# Nanobody variants against a Verrucomicrobiales NIPSNAP family protein

The target is a NIPSNAP family containing protein from Verrucomicrobiales: MKRFIITFTTFISISFTAYAKEYYELRTYKLNSPEKAVAFDKMMAAAVPLLATTELKSIGVFKARGDKSGDKNWRYVLKSCSSLDALAESSSALANEGFLEQARDYLSYAKSDPSFSRISISTFVAFDGFPELISPGKDEGGKRYFELRTYESHNELKAYLKVKMFNDGELDIFADVGLKGVFFGRALSGENLPNLTYMLVYDDEDQKKSAWNSFIKSPAWEAMKSEEMYKDTVSKIISTFLVPTVYSQIR

The starting nanobody, numbered sequentially rather than by an antibody scheme, is: QVQLVESGGALVQPGGSLRLSCAASGFIFSMVTMRWYRQAPGKEREWVAGIYLRHGVTSYEDSVKGRFTISRDDARNTVYLQMNSLKPEDTAVYYCAAKAREPYRYNGAKDYWGQGTQVTVSS

Folding the sequences together gives this model.
Amino acid sequence: MKRFIITFTTFISISFTAYAKEYYELRTYKLNSPEKAVAFDKMMAAAVPLLATTELKSIGVFKARGDKSGDKNWRYVLKSCSSLDALAESSSALANEGFLEQARDYLSYAKSDPSFSRISISTFVAFDGFPELISPGKDEGGKRYFELRTYESHNELKAYLKVKMFNDGELDIFADVGLKGVFFGRALSGENLPNLTYMLVYDDEDQKKSAWNSFIKSPAWEAMKSEEMYKDTVSKIISTFLVPTVYSQIR
Amino acid sequence: QVQLVESGGALVQPGGSLRLSCAASGFIFSMVTMRWYRQAPGKEREWVAGIYLRHGVTSYEDSVKGRFTISRDDARNTVYLQMNSLKPEDTAVYYCAAKAREPYRYNGAKDYWGQGTQVTVSS
């Protein structure tokens, strides 16, 4: 072990700093109508530039891909940062008269006809093996979309073991077969606990199908999933396909 | 940055053996897989063998199964291809390739290639 570490130190020329894991906040706004979603988008188009002046690293705003289930008007707001304090303080940038003017329509619906039925908020800490959010590059093909995947576990030990499975090798397999990650997070708060949640980005439908097929057929995946330690670590999978809004920083 | 250097290519007679080496340097802690490819004159480059570095799982192209073995020496950051029972059709330039997750800047893995080493099996 120590001889092995010394060998790697000889090959590594950068100074090692403790790699701080990012934190993520995901907000789901269950907006009640297309009109209210438009009002939300007007507000958020003004909010994103203001939030970008804070310690937040990335701000993504997404909507459902297509009209598949009752979430076509919903909005998903993803924030990334280096600390939970940065998440808590970020909304202070929105104490701005110009912003409040842009938010007027969204904020002016009567309580009998509110903009949303519920807001859900979850917080996450990044995986050791994927410690920070990676924004994708330019969408060369114009067919890019995202998938938000939540894996629930039936107890806290199984949740820990599923995160461990990702860190021990599943992330490496994802990278090898072309399942491109945006973020991976262990839930610290929110609904459906315990869970982990992650986001993938796809170039198009064919790339998605090819990458998942390669994953399922991977000998490394077959070896990992057969290990007793990782059995029965996932009790429910929730998949949501998303496209970014035009004002999203993650696009 | 990952750099790969192959060595061990030579001229051998049919039925002979060779061991190819692929020494890795740079940010090798981010490497995910190492694979051997080969390219015969006038043909497209083809995959030969691969290994997942964290798990040690190996895989082989059908025509080399049972004859070729991929292995590693973590102390030397080197991957080997032991080639036994060599045939004239194994004649090719052999390339080492790695995929690495450095530092997730490409939303996946980046490919790195060595320069290649010539293997010639004379009939």

All structures and binding effects described here are computed predictions, and none has been measured.

## CDR3 and CDR1 side chains

Trial 1 makes the replacement A109P in the binder's CDR3 loop and is predicted to be harmful. Alanine rests against target A175, whereas the proline variant yields no reliable binding pose. Proline's ring restricts the backbone and may distort the loop. The starting sequence remains the working design.

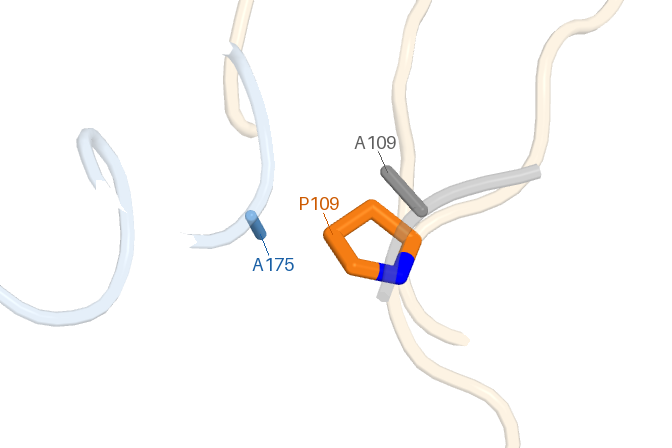
A109P is laid onto the earlier pose beside target A175, with the old side chain gray, the new one orange and the target blue. Throughout, dashed lines are the polar contacts of just the one model drawn; the description keeps to bonds found in a majority of the models.

Trial 2 pairs M31I in CDR1 with G108V in CDR3 and comes out ahead in the prediction, so both enter the working design. Position 31 has no stable target contact before or after. Glycine 108 only grazes target A175 and K180, and valine holds no consistent contact here.

The pose shifts, however. Binder K99 and R101 gain hydrogen bonds to the backbone of target D176 and L171, respectively, while other contacts lapse, including R101's bond to target G129. The benefit may come indirectly through loop shape, and neither replacement can be credited alone.

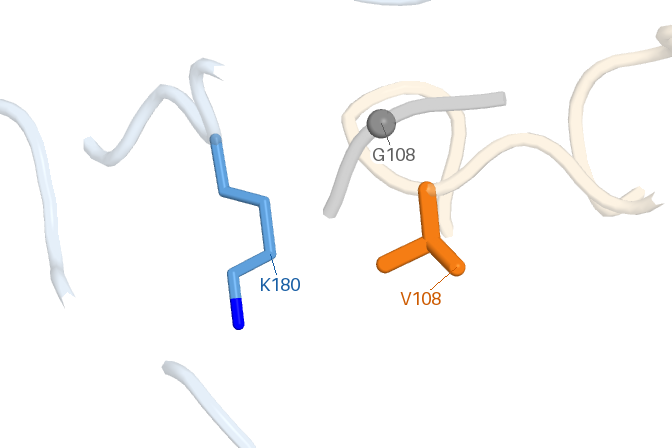
G108V is shown with target K180.

## CDR2 and CDR3 around the acidic helix

Trial 3 combines V57I in CDR2 with R101I in CDR3, and predicted affinity is much lower. Either side chain at 57 lies against target A220 and A223. Isoleucine at 101 touches target A175 but gives up arginine's salt bridge to D172 and hydrogen bond to the L171 backbone, and the pose moves. Losing those polar contacts is the likelier cause, although the two replacements are not tested separately. Neither is kept.

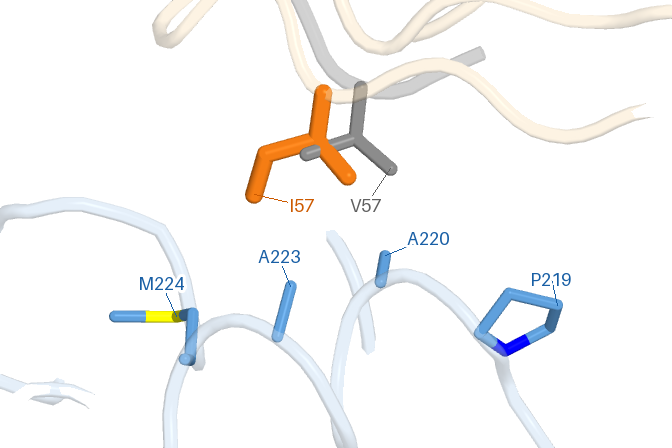
V57I is shown with target P219, A220, A223 and M224.

In trial 4, R54K in CDR2 comes out behind in the prediction. Arginine lies against target D172, while lysine contacts target D168 and hydrogen-bonds to the N167 backbone. As the binder repositions, its K99 gains a salt bridge to target D176, but its T33 loses a hydrogen bond and packing there. The charge is unchanged, so the cost may lie in this rearrangement. Arginine stays.

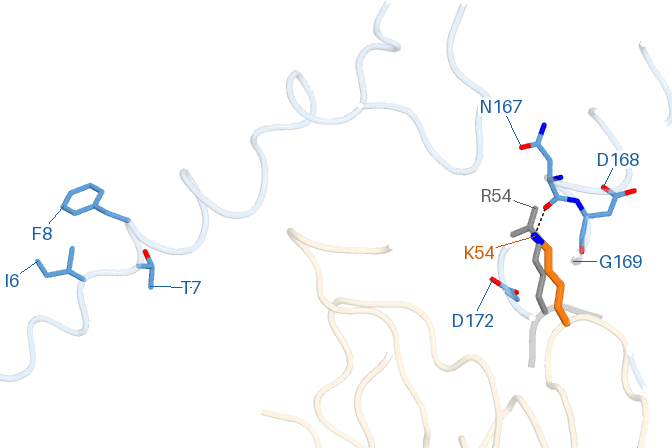
R54K is shown among target residues including N167, D168, G169 and D172.

Trial 5, K99Y in CDR3, is predicted to be very harmful and is set aside. Lysine lies along target D176 and hydrogen-bonds to its backbone; with tyrosine, the binder cannot be placed with confidence. A bulky, neutral ring is plausibly a poor substitute for a flexible, positive side chain beside an aspartate.

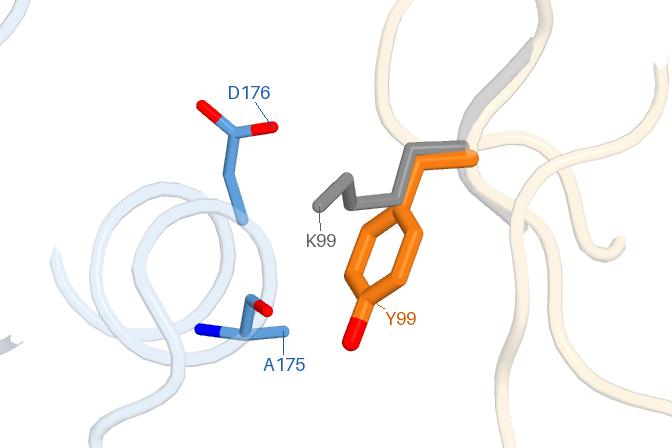
K99Y is laid onto the earlier pose beside target A175 and D176.

## The target's loops and the neighboring helix

Trial 6 introduces N107K in CDR3 and falls far behind in the prediction. Asparagine nestles against target F130, I134 and G181, with a hydrogen bond to the G181 backbone. The lysine variant has no dependable pose and is dropped. Its longer side chain may not fit, and its charge may be unwelcome near target K180.

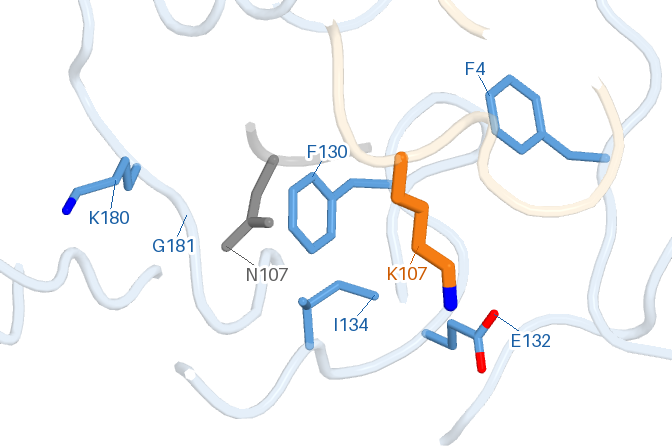
N107K is laid onto the earlier pose among target residues including F130, I134, K180 and G181.

With V32I in CDR1, trial 7 has higher predicted affinity and becomes the working design. Both side chains touch target D172. Elsewhere, binder R54 gains packing against target D168 and binder K99 gains a salt bridge to D176, while binder T33 loses its hold on D176. Isoleucine keeps valine's branched, nonpolar character and adds a carbon, which may seat the binder better along the helix.

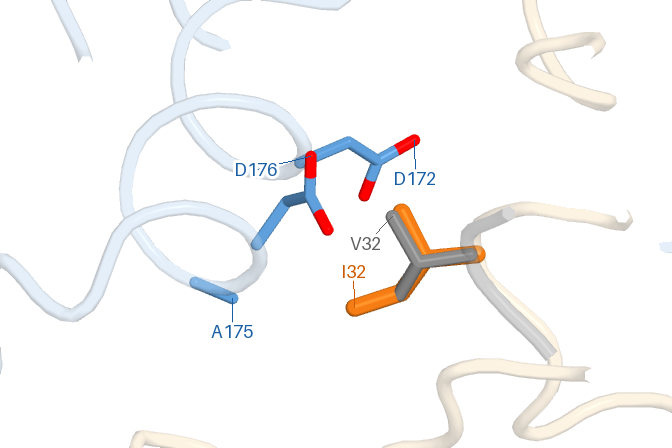
V32I is shown with target D172, A175 and D176.

## CDR2 beside target D168 and M224

Trial 8 tests R54Y, and predicted affinity is far lower. Tyrosine preserves the contact with target D168 but cannot form the salt bridge that arginine now makes with D172. The neighboring binder residue H55 also loses contact with target M224. Removing a charge and fitting in a rigid ring may both contribute, and the replacement is discarded.

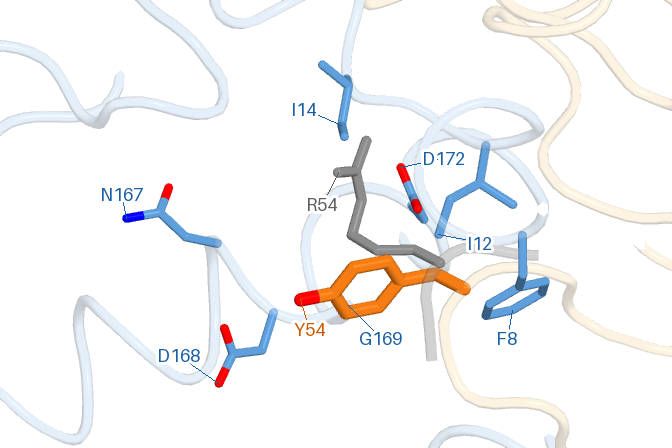
R54Y is shown among target residues including N167, D168, G169 and D172.

Trial 9, H55I in CDR2, is predicted to be helpful and joins the working design. Histidine and isoleucine both lean on target M224, so the contacts alone do not explain the gain. One possibility is that a fully nonpolar side chain suits methionine better than a polar ring, which is costly to remove from water.

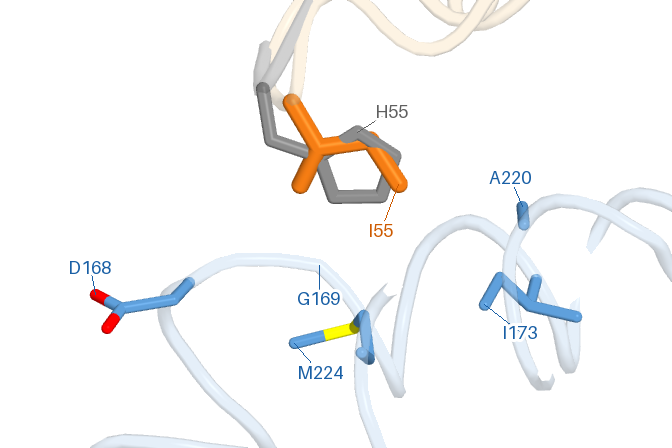
H55I is shown with target D168, G169, I173, A220 and M224.

## Binder positions 106, 32 and 54

Trial 10 makes Y106I in CDR3, which is predicted to be harmless but brings no gain. Tyrosine covers target F130, P131 and I134 and hydrogen-bonds to the E132 backbone. Isoleucine retains only the F130 and I134 contacts, suggesting that the others add little net benefit. The working design keeps tyrosine.

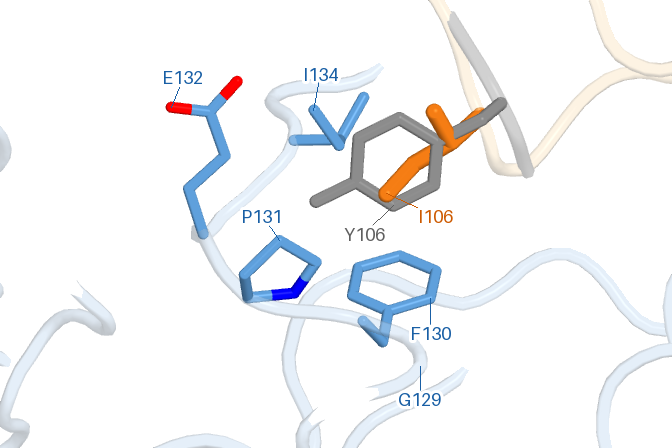
Y106I is shown with target G129, F130, P131, E132 and I134.

In trial 11, Y106P leaves predicted affinity about the same and is not adopted. Of tyrosine's partners, proline touches only target I134. Its tolerance here, unlike at binder position 109, suggests that the cost of a constrained backbone depends on where it falls in the loop.

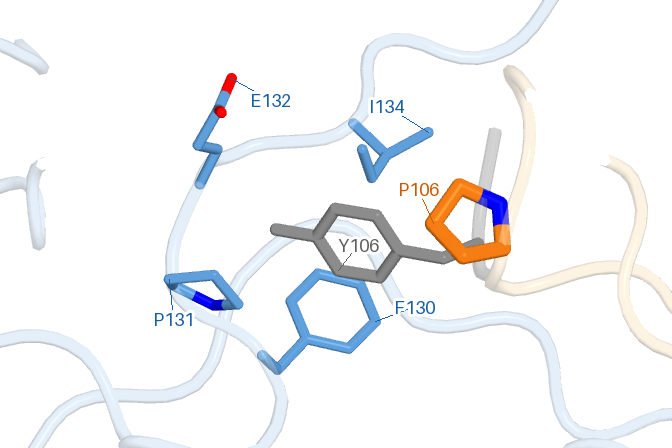
Y106P is shown with target F130, P131, E132 and I134.

Trial 12 places I32H in CDR1 and comes out far behind in the prediction. Isoleucine spans target D172, A175 and D176 in the working design, while histidine contacts the aspartates but not A175. Binder R101 also trades its backbone hydrogen bond from target L171 to G129. Despite the acidic surroundings, position 32 seems to favor a branched, nonpolar shape over a polar ring, and isoleucine is retained.

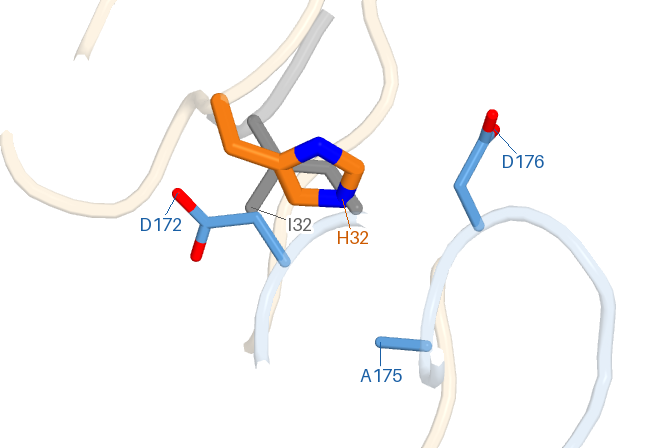
I32H is shown with target D172, A175 and D176.

Trial 13 combines R54K with Y106P and finishes roughly level in the prediction, so neither is carried forward. Lysine keeps the target D168 contact and exchanges the D172 salt bridge for a hydrogen bond to the N167 backbone. Proline again touches only target I134.

R54K alone is predicted to be harmful in trial 4, but the working design has since changed, so proline cannot be assumed to compensate. The salt bridge from position 54 appears dispensable in this setting, where the positive charge remains.

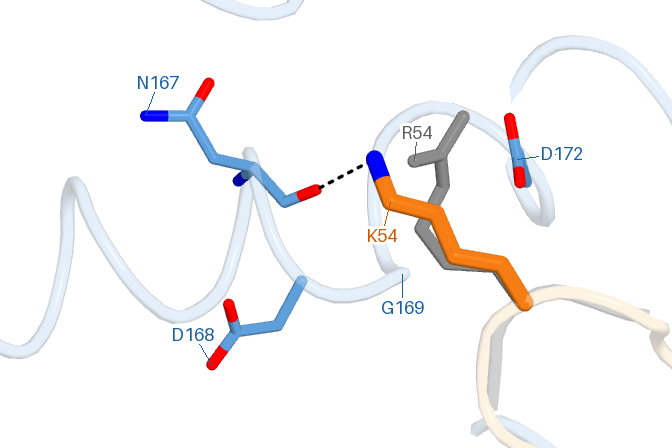
R54K is shown with target N167, D168, G169 and D172.

Y106H, in trial 14, makes little difference to predicted affinity, and tyrosine stays. Histidine rests against target F130 and I134 without the P131 contact or the E132 hydrogen bond. With such different side chains performing alike, position 106 shows that an extensively contacting residue need not be a critical one.

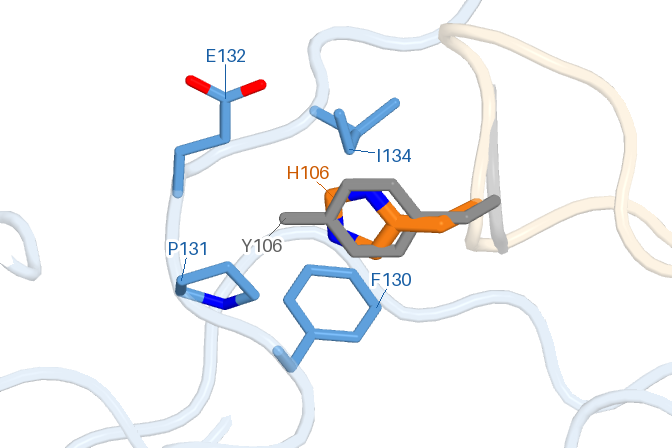
Y106H is shown with target F130, P131, E132 and I134.

Trial 15 tries R54I, which is predicted to be harmful and is not kept. Isoleucine only brushes target D168 and D172, losing arginine's packing and salt bridge. Some binder framework contacts with target T10, F11 and I12 also disappear. Together with the tyrosine and lysine results, this suggests that a long, positive side chain best suits this acidic patch.

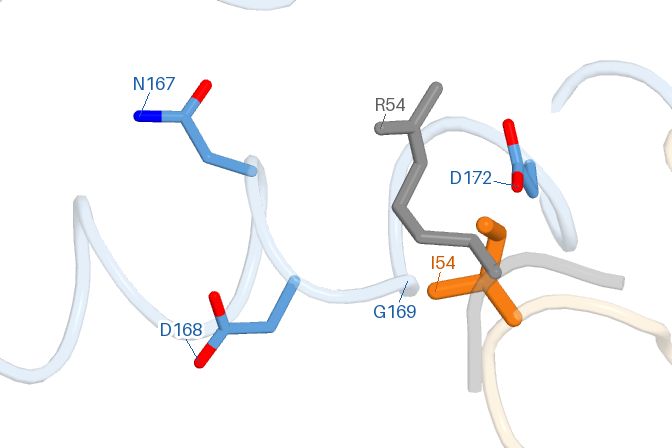
R54I is shown with target N167, D168, G169 and D172.

## The whole interface

The best design in the series is the one from trial 9, carrying M31I, V32I, H55I and G108V. It comes out far ahead of the start in the prediction, and its interface is modelled with confidence.

Its sequence is: QVQLVESGGALVQPGGSLRLSCAASGFIFSIITMRWYRQAPGKEREWVAGIYLRIGVTSYEDSVKGRFTISRDDARNTVYLQMNSLKPEDTAVYYCAAKAREPYRYNVAKDYWGQGTQVTVSS

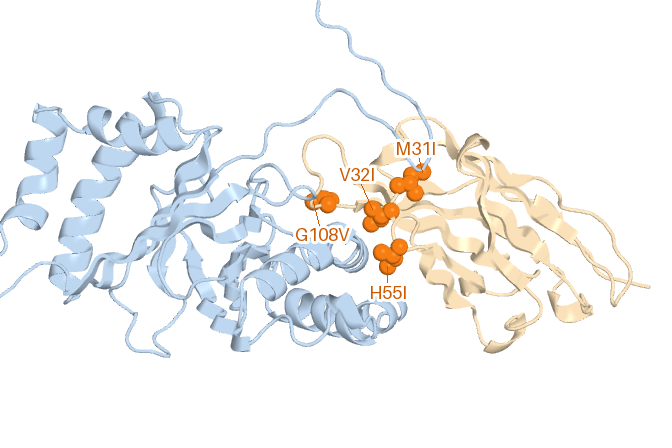
The final complex is shown with the target pale blue, the binder pale orange and the side chains that differ from the start as orange spheres.

The predictions favor a binder that meets the target's acidic helix with positive side chains. Binder R54 and R101 form salt bridges with target D172, and binder K99 pairs with D176. Arginine is the safest choice at 54, with lysine tolerated in only one setting. Binder R35 and Y52 also engage target D176, and the framework touches target T9 to I12, but no trial tests these directly.

Alongside the charges, the predictions favor branched, nonpolar side chains: isoleucine at 32 against target D172, A175 and D176, and isoleucine at 55 against target M224. Binder I31 and V108 are supported only as a pair. Compact N107 and A109 are preferred to the alternatives tried, whereas position 106 accepts varied chemistry.

The replacements to avoid, by these predictions, are neutral residues at 54, tyrosine at 99, histidine at 32, lysine at 107, proline at 109 and probably the loss of arginine at 101.